# Reading an antibody interface on a carboxypeptidase-like regulatory domain

A lone tyrosine stands out among the aliphatic and polar residues of a site built largely from strands. It belongs to the target, a carboxypeptidase-like regulatory domain-containing protein from a Chitinophagaceae bacterium, and the binder is an antibody Fv. Every structure and outcome here is computed, and none is measured.

Target: MRKFVLITGLLLSGYIVHAQTYYAVMVLDAKDGSPITGATIKIKSTGVILVTSQSGNAVVQASPTDSLHIQSKGYKDREISLVNQSQAISIVMVSAPKIVASKPKKKKH

Starting design: VH: QVQLQQSGAELVRPGTSVKVSCKASGYTFTDSPLQWIKQRPGQGLEWIGVIIPALGFVDYNANFKGKATLTADKSSSIVYMQLSSLTSDDSAVYFCARIGLDSPTSFDYWGQGTTLTVSS VL: DVVMTQTPLSLPVSLGDQASISCSSSQSLEGGVGNNFLHWYLQKPGQSPKLLIYKASNRYSGVPDRFSGSGSGTYFTLKISRVEAEDLGVYFCSQGRVEPVTFGGGTKLEIK

Folding the sequences together gives this model.
Amino acid sequence: MRKFVLITGLLLSGYIVHAQTYYAVMVLDAKDGSPITGATIKIKSTGVILVTSQSGNAVVQASPTDSLHIQSKGYKDREISLVNQSQAISIVMVSAPKIVASKPKKKKH
Amino acid sequence: QVQLQQSGAELVRPGTSVKVSCKASGYTFTDSPLQWIKQRPGQGLEWIGVIIPALGFVDYNANFKGKATLTADKSSSIVYMQLSSLTSDDSAVYFCARIGLDSPTSFDYWGQGTTLTVSS
Amino acid sequence: DVVMTQTPLSLPVSLGDQASISCSSSQSLEGGVGNNFLHWYLQKPGQSPKLLIYKASNRYSGVPDRFSGSGSGTYFTLKISRVEAEDLGVYFCSQGRVEPVTFGGGTKLEIK
């Protein structure tokens, strides 16, 4: 019943819900909080890809029902649902572990 | 009827500061990004930065960090740009502009411009 | 910063002519399939710029259909099919793919 009221309200008012709004997204290193420059933010529903500034910021125009996929070299990918998110979002990224090679034994014996 | 109304022309001396205003009407000002752009003859257009008033969000072109400060008065729908330590290189027309609905970086409405003259 | 190079700097035309303006970028302006963050503006004397074309090929509301944009990646073109007196002024391209937003140097469209 409430879904029908919402759908009817949107159509009846003549407002086409541009189901998009603006998000200020800041992408930060999880360990030291420093900004991550050049991170890609993909809007899942549209495939649009935005890039963070030197301050780690991007202004993202997306539906509040969408998801963002964040990638940066050296970090584990993050996916964030926008459902119930504030329009000011801080996303912390965790470094991807490097493959640790076995320590070679030194020949000094 | 989106309108961006800017404050009037300024004639100032080097080494001082100036505050330029941009009053928004006809749309939801507080949730929307607002940009500032500098235009000097022969230098073209330079993007200064962006503010989203409701979010307390500001980001700057590195060339304008320390020169420009963007603030907002949400109750009056006014964004301010303060320019500090003025030199003749700051003499320009300054525009505020709104991001277009279909692209985060297209500017669909512009203020009328504010002419700043820095003269010794 | 992404460098935007606009040609020509000056474009004299007769009314009714076709005009073509080119814009190139030092980096690809594609942000996802089919999304080229290249925009065109017209600034008439004494006025602020006005948006003509957004995302390479989309006419902004109220812009006459004699204006068309094309291109992708690093090379873009604005065409005016039949120049009218109201089209005179300086045309700017801009990119929004990477902050800071940067602009081409402008093309002055003038009669004669």

Numbering is sequential along each chain. Binder residues are marked VH or VL, and unmarked residues are the target's. Initially, VH meets Tyr22 and the stretch from Ser53 to Gln61, while VL lies along Val48 to Ser53. Each mutant is made from the working design, the best so far.

## Mutant 1

What follows from changing VH serine 32 to threonine, VH isoleucine 99 to aspartate and VL valine 33 to lysine?

Prediction: The set is predicted to be tolerated, with no real gain, and is not kept. VH Asp99 rests against Tyr22 as the isoleucine does, and VH Gly100 and VH Pro104 gain contacts with that tyrosine, while VH Thr32 loses a faint one. VL Lys33 makes fuller contact with Gly47. Extra contacts alone need not make a better design.

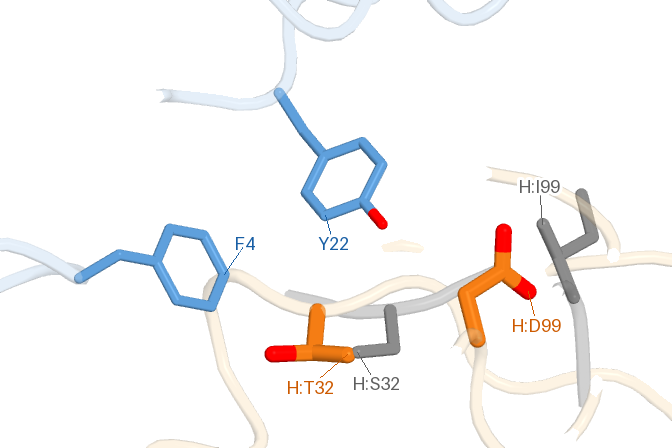
VH isoleucine 99 to aspartate and serine 32 to threonine near Phe4 and Tyr22, with old side chains gray, new ones orange and target residues blue. Only one of the repeated predictions is pictured each time, with dashes for its possible hydrogen bonds; the discussion ignores those that don't recur across predictions.

## Mutant 2

How does the design respond to VH serine 32 to leucine, VL glycine 32 to serine and VL tyrosine 60 to phenylalanine?

Prediction: Predicted affinity decreases sharply. Beforehand, VH Ser32 grazes Tyr22, VL Gly32 grazes Gly47 and Ile49, and VL Tyr60 has no lasting contact. The mutant cannot be placed reliably on the target, so crowding by the larger side chains is only a possibility.

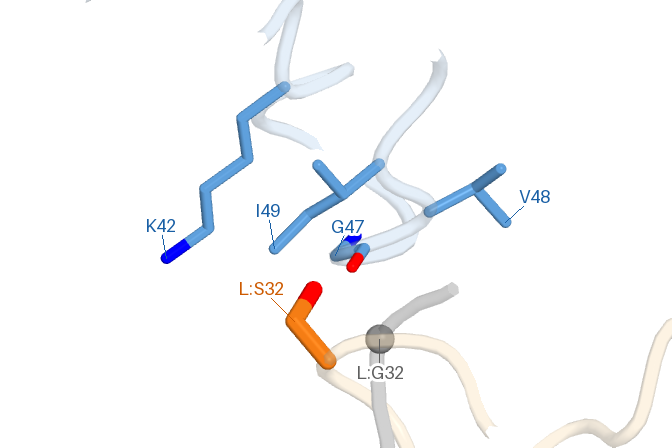
VL glycine 32 to serine, overlaid on the working design's pose beside Lys42, Gly47, Val48 and Ile49.

## Mutant 3

What is the effect of VH leucine 101 to isoleucine with VL glycine 31 to asparagine?

Prediction: The predicted effect is strongly negative, and no dependable complex emerges. Both original residues hydrogen-bond through their backbones, VH Leu101 to Gln61 and VL Gly31 to the Ile49 main chain. Branching near the backbone, or losing glycine's flexibility, may disfavor the loop shapes these bonds require.

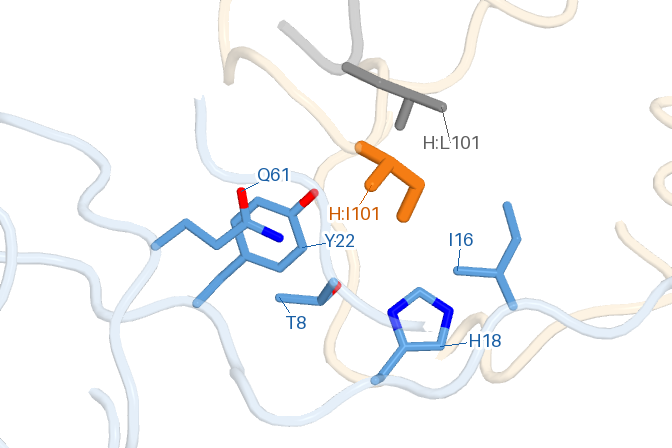
VH leucine 101 to isoleucine, shown with Ile16, His18, Tyr22 and Gln61.

## Mutant 4

Where do VH isoleucine 99 to glutamate, VL valine 98 to isoleucine and VL glutamate 99 to serine leave the design?

Prediction: This mutant comes out ahead in the prediction and becomes the working design. VH Glu99 still lies against Tyr22, now bonding to it through the backbone, and adds a hydrogen bond to Gln61 that isoleucine's side chain cannot make. VL Ile98 reaches Val51, a hydrophobic partner the shorter valine lacks, and VL Ser99 retains the contact with Ser53. Elsewhere, VH Asp59 gains a bond to Asn57 and VL Asn35 meets Val48. The three mutations share the credit.

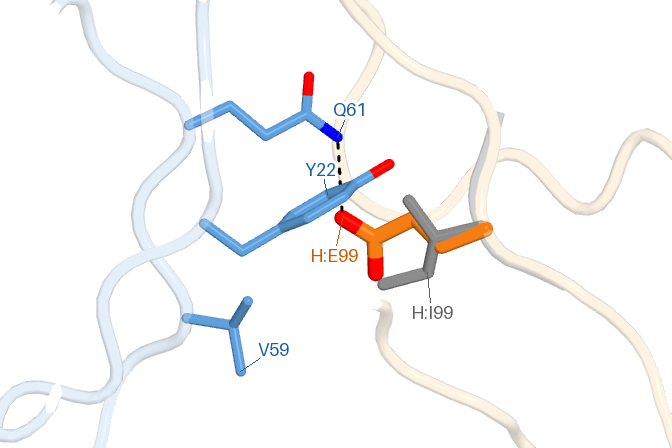
VH isoleucine 99 to glutamate among Tyr22, Val59 and Gln61.

## Mutant 5

What happens with VH leucine 55 to tyrosine and VL glycine 31 to serine?

Prediction: The modelled interface deteriorates. VH Tyr55 keeps leucine's contact with Gln87, adds a hydrogen bond there and reaches Ala88. However, VL Ser31 bonds to the Ile49 backbone through its side chain, replacing the main-chain pairing. The bonds from VL Arg97 to Ile49 and VH Asp59 to Ser55 disappear, as does the contact of VL Ile98 with Val51. These losses seem to outweigh the local gain.

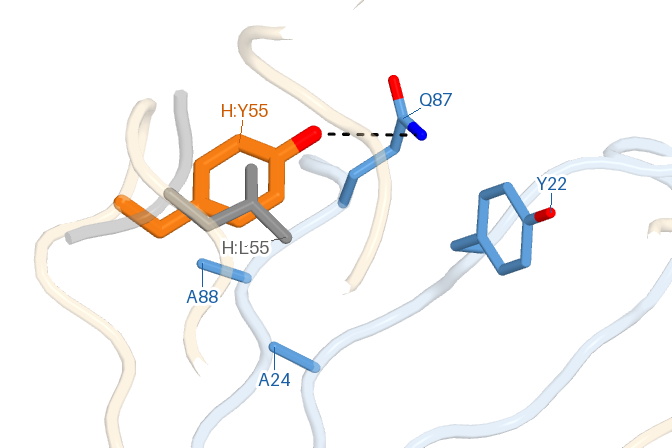
VH leucine 55 to tyrosine near Tyr22, Ala24, Gln87 and Ala88.

## Mutant 6

How does VL glycine 31 to serine fare alongside VH leucine 101 to proline and VL arginine 97 to leucine?

Prediction: Predicted affinity decreases. VH Pro101 trades leucine's packing against Gln20 and Tyr22 for a backbone bond to Gln61. VL Ser31 now holds Ile49 through both main chain and side chain. VL Leu97, lacking arginine's donor groups, only brushes Ile49 and Val51, and VL Ile98 leaves Val51. Losing the arginine's bond to the Ile49 backbone is a plausible cause.

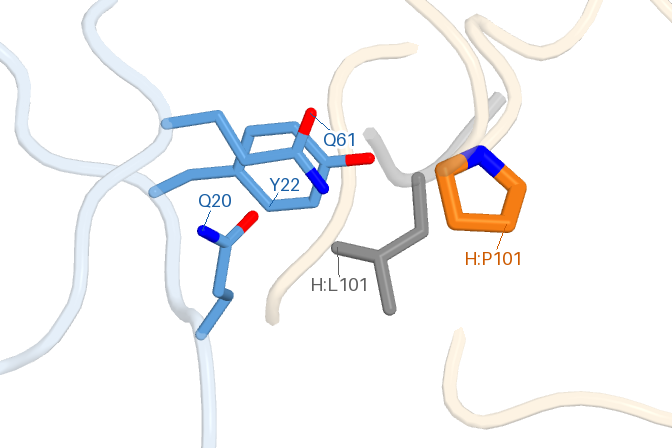
VH leucine 101 to proline beside Gln20, Tyr22 and Gln61.

## Mutant 7

What comes of VH serine 32 to asparagine and VL phenylalanine 37 to glutamine?

Prediction: The pair is predicted to be severely damaging. VL Phe37 covers Val48 and Leu50, whereas glutamine scarcely reaches Val48 and probably suits this hydrophobic patch poorly. VH Asn32, like the serine, only skims Tyr22. The bonds from VH Glu99 to Tyr22 and VL Arg97 to Ile49 are also lost.

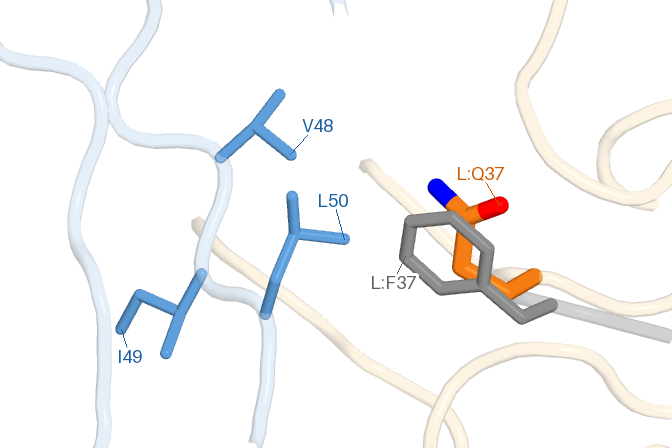
VL phenylalanine 37 to glutamine next to Val48, Ile49 and Leu50.

## Mutant 8

What do VH glycine 100 to tyrosine, VL asparagine 35 to isoleucine and VL isoleucine 98 to methionine do together?

Prediction: The mutant comes out far behind in the prediction. VH Tyr100 loses glycine's backbone bond to Gln61 and, despite its size, hardly meets Tyr22 or Gln61. VL Ile35 has less contact with Val48 than the asparagine, while VL Met98 stays on Val51. The tyrosine may be too bulky for this part of CDR-H3.

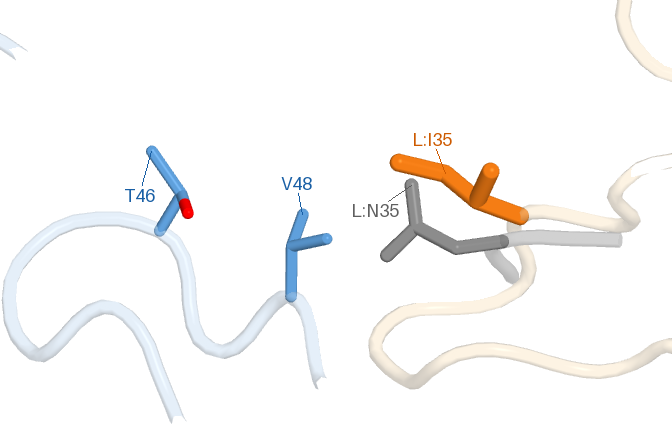
VL asparagine 35 to isoleucine near Thr46 and Val48.

## Mutant 9

What results from VH aspartate 31 to lysine and VH leucine 101 to glycine?

Prediction: Predicted affinity increases, and both mutations join the working design. The contacts do not explain why. VH Lys31 only grazes Tyr22, as the aspartate does, and VH Gly101 exchanges packing against Gln20 and Tyr22 for faint contact with Tyr22 and Gln61. VH Glu99 loses its backbone bond to Tyr22, and VL Asn35 its packing against Val48. Altered charge or a freer loop might contribute.

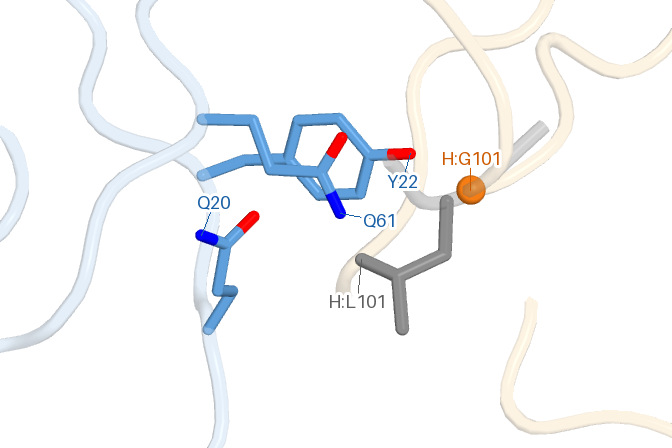
VH leucine 101 to glycine with Gln20, Tyr22 and Gln61.

## Mutant 10

How do VL glycine 32 to lysine, VL valine 33 to lysine and VL arginine 97 to phenylalanine affect the complex?

Prediction: The predicted effect is negative, and the binder shifts on the target. VL Lys32 moves from the edge of Gly47 and Ile49 onto Ser45 and Thr46, pairing backbones with Thr46, while VL Lys33 has no stable partner. VL Phe97 lies over Gly47 and Val48 and bonds to Ile49 through its own backbone. VH gains contacts at Val59 and Tyr22, but these apparently fail to repay the lost links from VL Gly31 to Ile49, VL Ile98 to Val51 and VH Asp59 to Ser55.

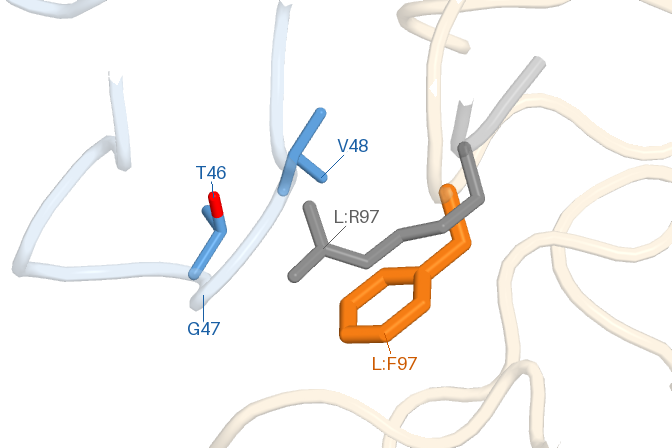
VL arginine 97 to phenylalanine near Thr46, Gly47 and Val48, with the earlier binder overlaid on the mutant's pose.

## Mutant 11

What follows from VH glutamate 99 to glycine, VH glycine 101 to leucine and VL glycine 32 to serine?

Prediction: Predicted affinity decreases steeply, leaving no trustworthy arrangement to inspect. The replaced residues have only marginal contacts, around Tyr22 and Gln61 for VH and Gly47 and Ile49 for VL. Loop conformation may therefore matter more here than direct contact. VL Ser32 also appears in mutant 2, which makes it a suspect without isolating it.

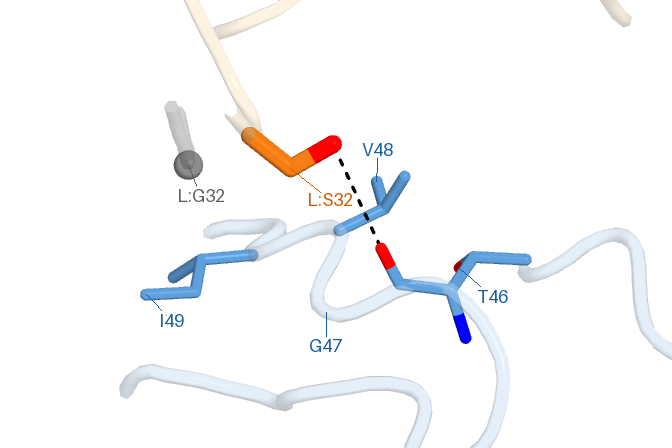
VL glycine 32 to serine beside Thr46, Gly47, Val48 and Ile49.

## Mutant 12

What is the outcome of VH proline 33 to glutamate, VH phenylalanine 57 to leucine and VH aspartate 59 to threonine?

Prediction: These mutations are predicted to be highly damaging, and the binder's position becomes uncertain. In the working design, VH Pro33 sits against Tyr22, VH Phe57 spans Ala24, Asn57 and Val59, and VH Asp59 hydrogen-bonds to Ser53, Ser55 and Asn57. Leucine offers less surface than a ring, and threonine probably cannot reproduce the carboxylate's network, though the individual costs are unknown.

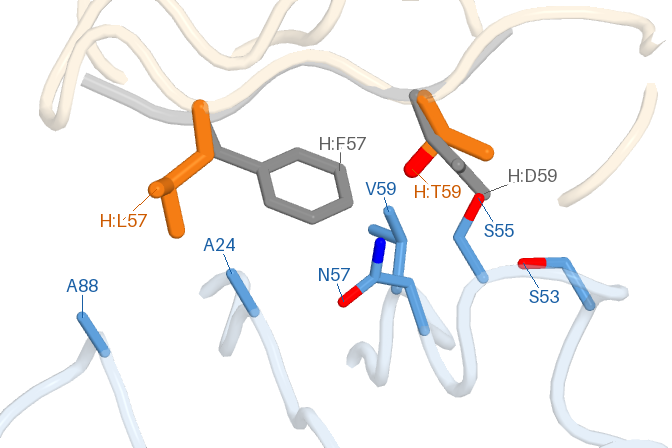
VH aspartate 59 to threonine and phenylalanine 57 to leucine, overlaid on the working design's pose near Ala24, Ser53, Ser55, Asn57 and Val59.

## Mutant 13

How do VL glycine 32 to lysine and VL arginine 97 to phenylalanine behave when VL Val33 is retained?

Prediction: The modelled interface deteriorates greatly. As in mutant 10, the binder shifts, VL Lys32 pairs with Thr46, and VL Phe97 covers Gly47 and Val48. The same links to Ile49, Val51 and Ser55 are lost. The two mutants differ only at VL position 33, so lysine there appears to soften the damage in this setting, for reasons the contacts do not reveal.

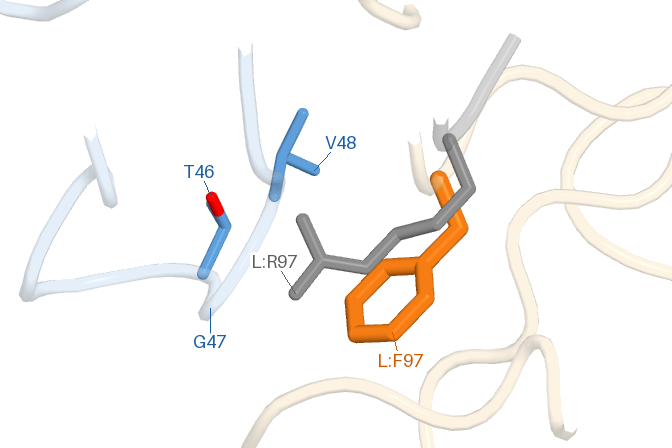
VL arginine 97 to phenylalanine beside Thr46, Gly47 and Val48, with the earlier binder superimposed on the mutant's pose.

## Mutant 14

What happens on changing VH isoleucine 52 to arginine, VH leucine 55 to threonine and VH glutamate 99 to aspartate?

Prediction: A large negative effect is predicted, with no credible placement of the binder. Originally, VH Ile52 rests on Val59 and VH Leu55 on Gln87, while VH Glu99 only skims Tyr22. Putting a long, charged arginine against hydrophobic Val59 is a likely problem, although the shorter threonine and aspartate may add to it.

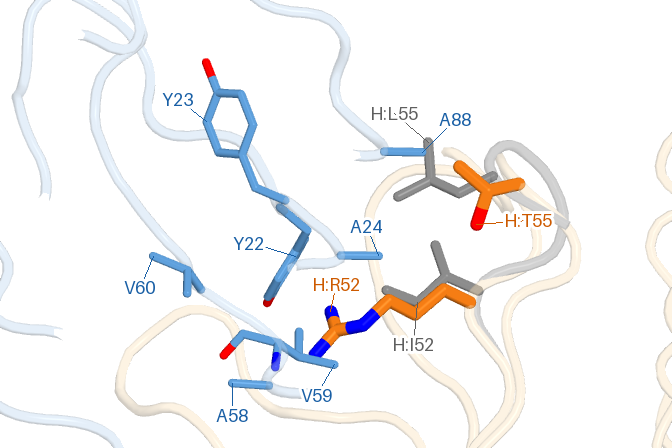
VH isoleucine 52 to arginine and leucine 55 to threonine, overlaid on the working design's pose near Tyr22, Ala24, Val59 and Ala88.

## Mutant 15

Where does VH glycine 100 to serine with VL glycine 32 to lysine lead?

Prediction: It comes out far behind the working design in the prediction. VH Ser100 gives up the backbone bond that glycine now makes to Tyr22, and VL Lys32 merely brushes Gly47. VL Gly31 and VL Arg97 both release Ile49, and VL Ile98 leaves Val51. Either replaced glycine may permit a loop shape that a side chain disturbs.

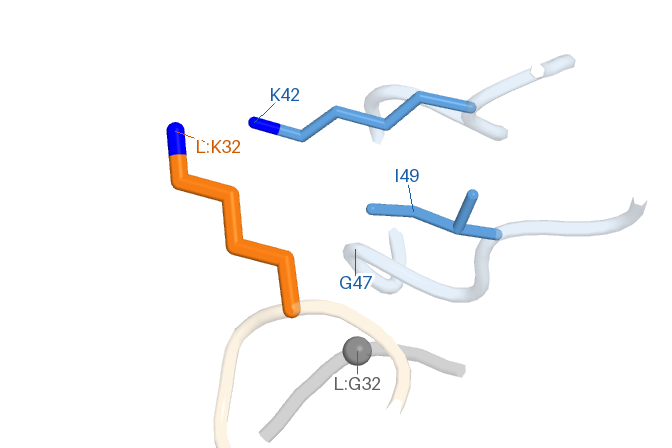
VL glycine 32 to lysine near Lys42, Gly47 and Ile49.

## What the target wants

The best design overall is mutant 9, which has a confidently modelled interface and comes out far ahead of the start in the prediction. It carries VH Lys31, VH Glu99, VH Gly101, VL Ile98 and VL Ser99.

Final design: VH: QVQLQQSGAELVRPGTSVKVSCKASGYTFTKSPLQWIKQRPGQGLEWIGVIIPALGFVDYNANFKGKATLTADKSSSIVYMQLSSLTSDDSAVYFCAREGGDSPTSFDYWGQGTTLTVSS VL: DVVMTQTPLSLPVSLGDQASISCSSSQSLEGGVGNNFLHWYLQKPGQSPKLLIYKASNRYSGVPDRFSGSGSGTYFTLKISRVEAEDLGVYFCSQGRISPVTFGGGTKLEIK

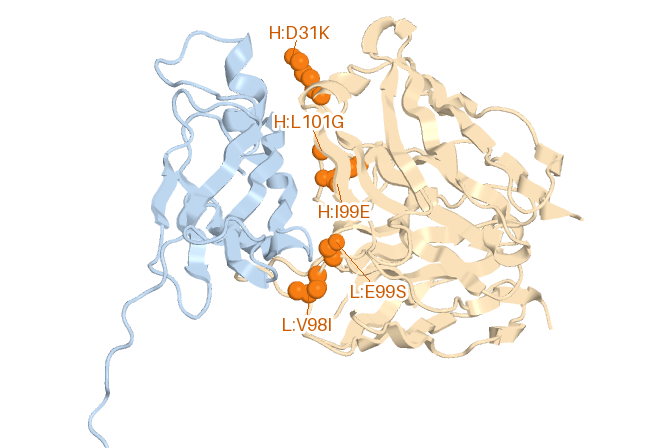
The final complex, with the target pale blue, the binder pale orange and side chains that differ from the start as orange spheres.

Along the strand containing Ile49, the predictions favor hydrogen bonds to the target's backbone from VL Gly31 and VL Arg97, flanked by hydrophobic cover from aromatic VL Phe37 on Val48 and aliphatic VL Ile98 on Val51. The small VL Ser99 suffices beside Ser53.

In VH, they favor nonpolar side chains, with VH Pro33 on Tyr22, VH Ile52 and VH Phe57 around Val59, and VH Leu55 on Gln87. The polar cluster of Ser53, Ser55 and Asn57 suits the carboxylate of VH Asp59, supported by VH Lys65 at Ser55, while VH Gly100 offers its backbone to Tyr22.

The predictions disfavor mutants that replace VL Gly31, VL Gly32 or VH Gly100, swap the hydrophobic partners of Val48 or Val59 for polar ones, or gain contacts at the expense of the existing Ile49 bonds. Because every mutant combines mutations, these preferences for single positions remain inferences.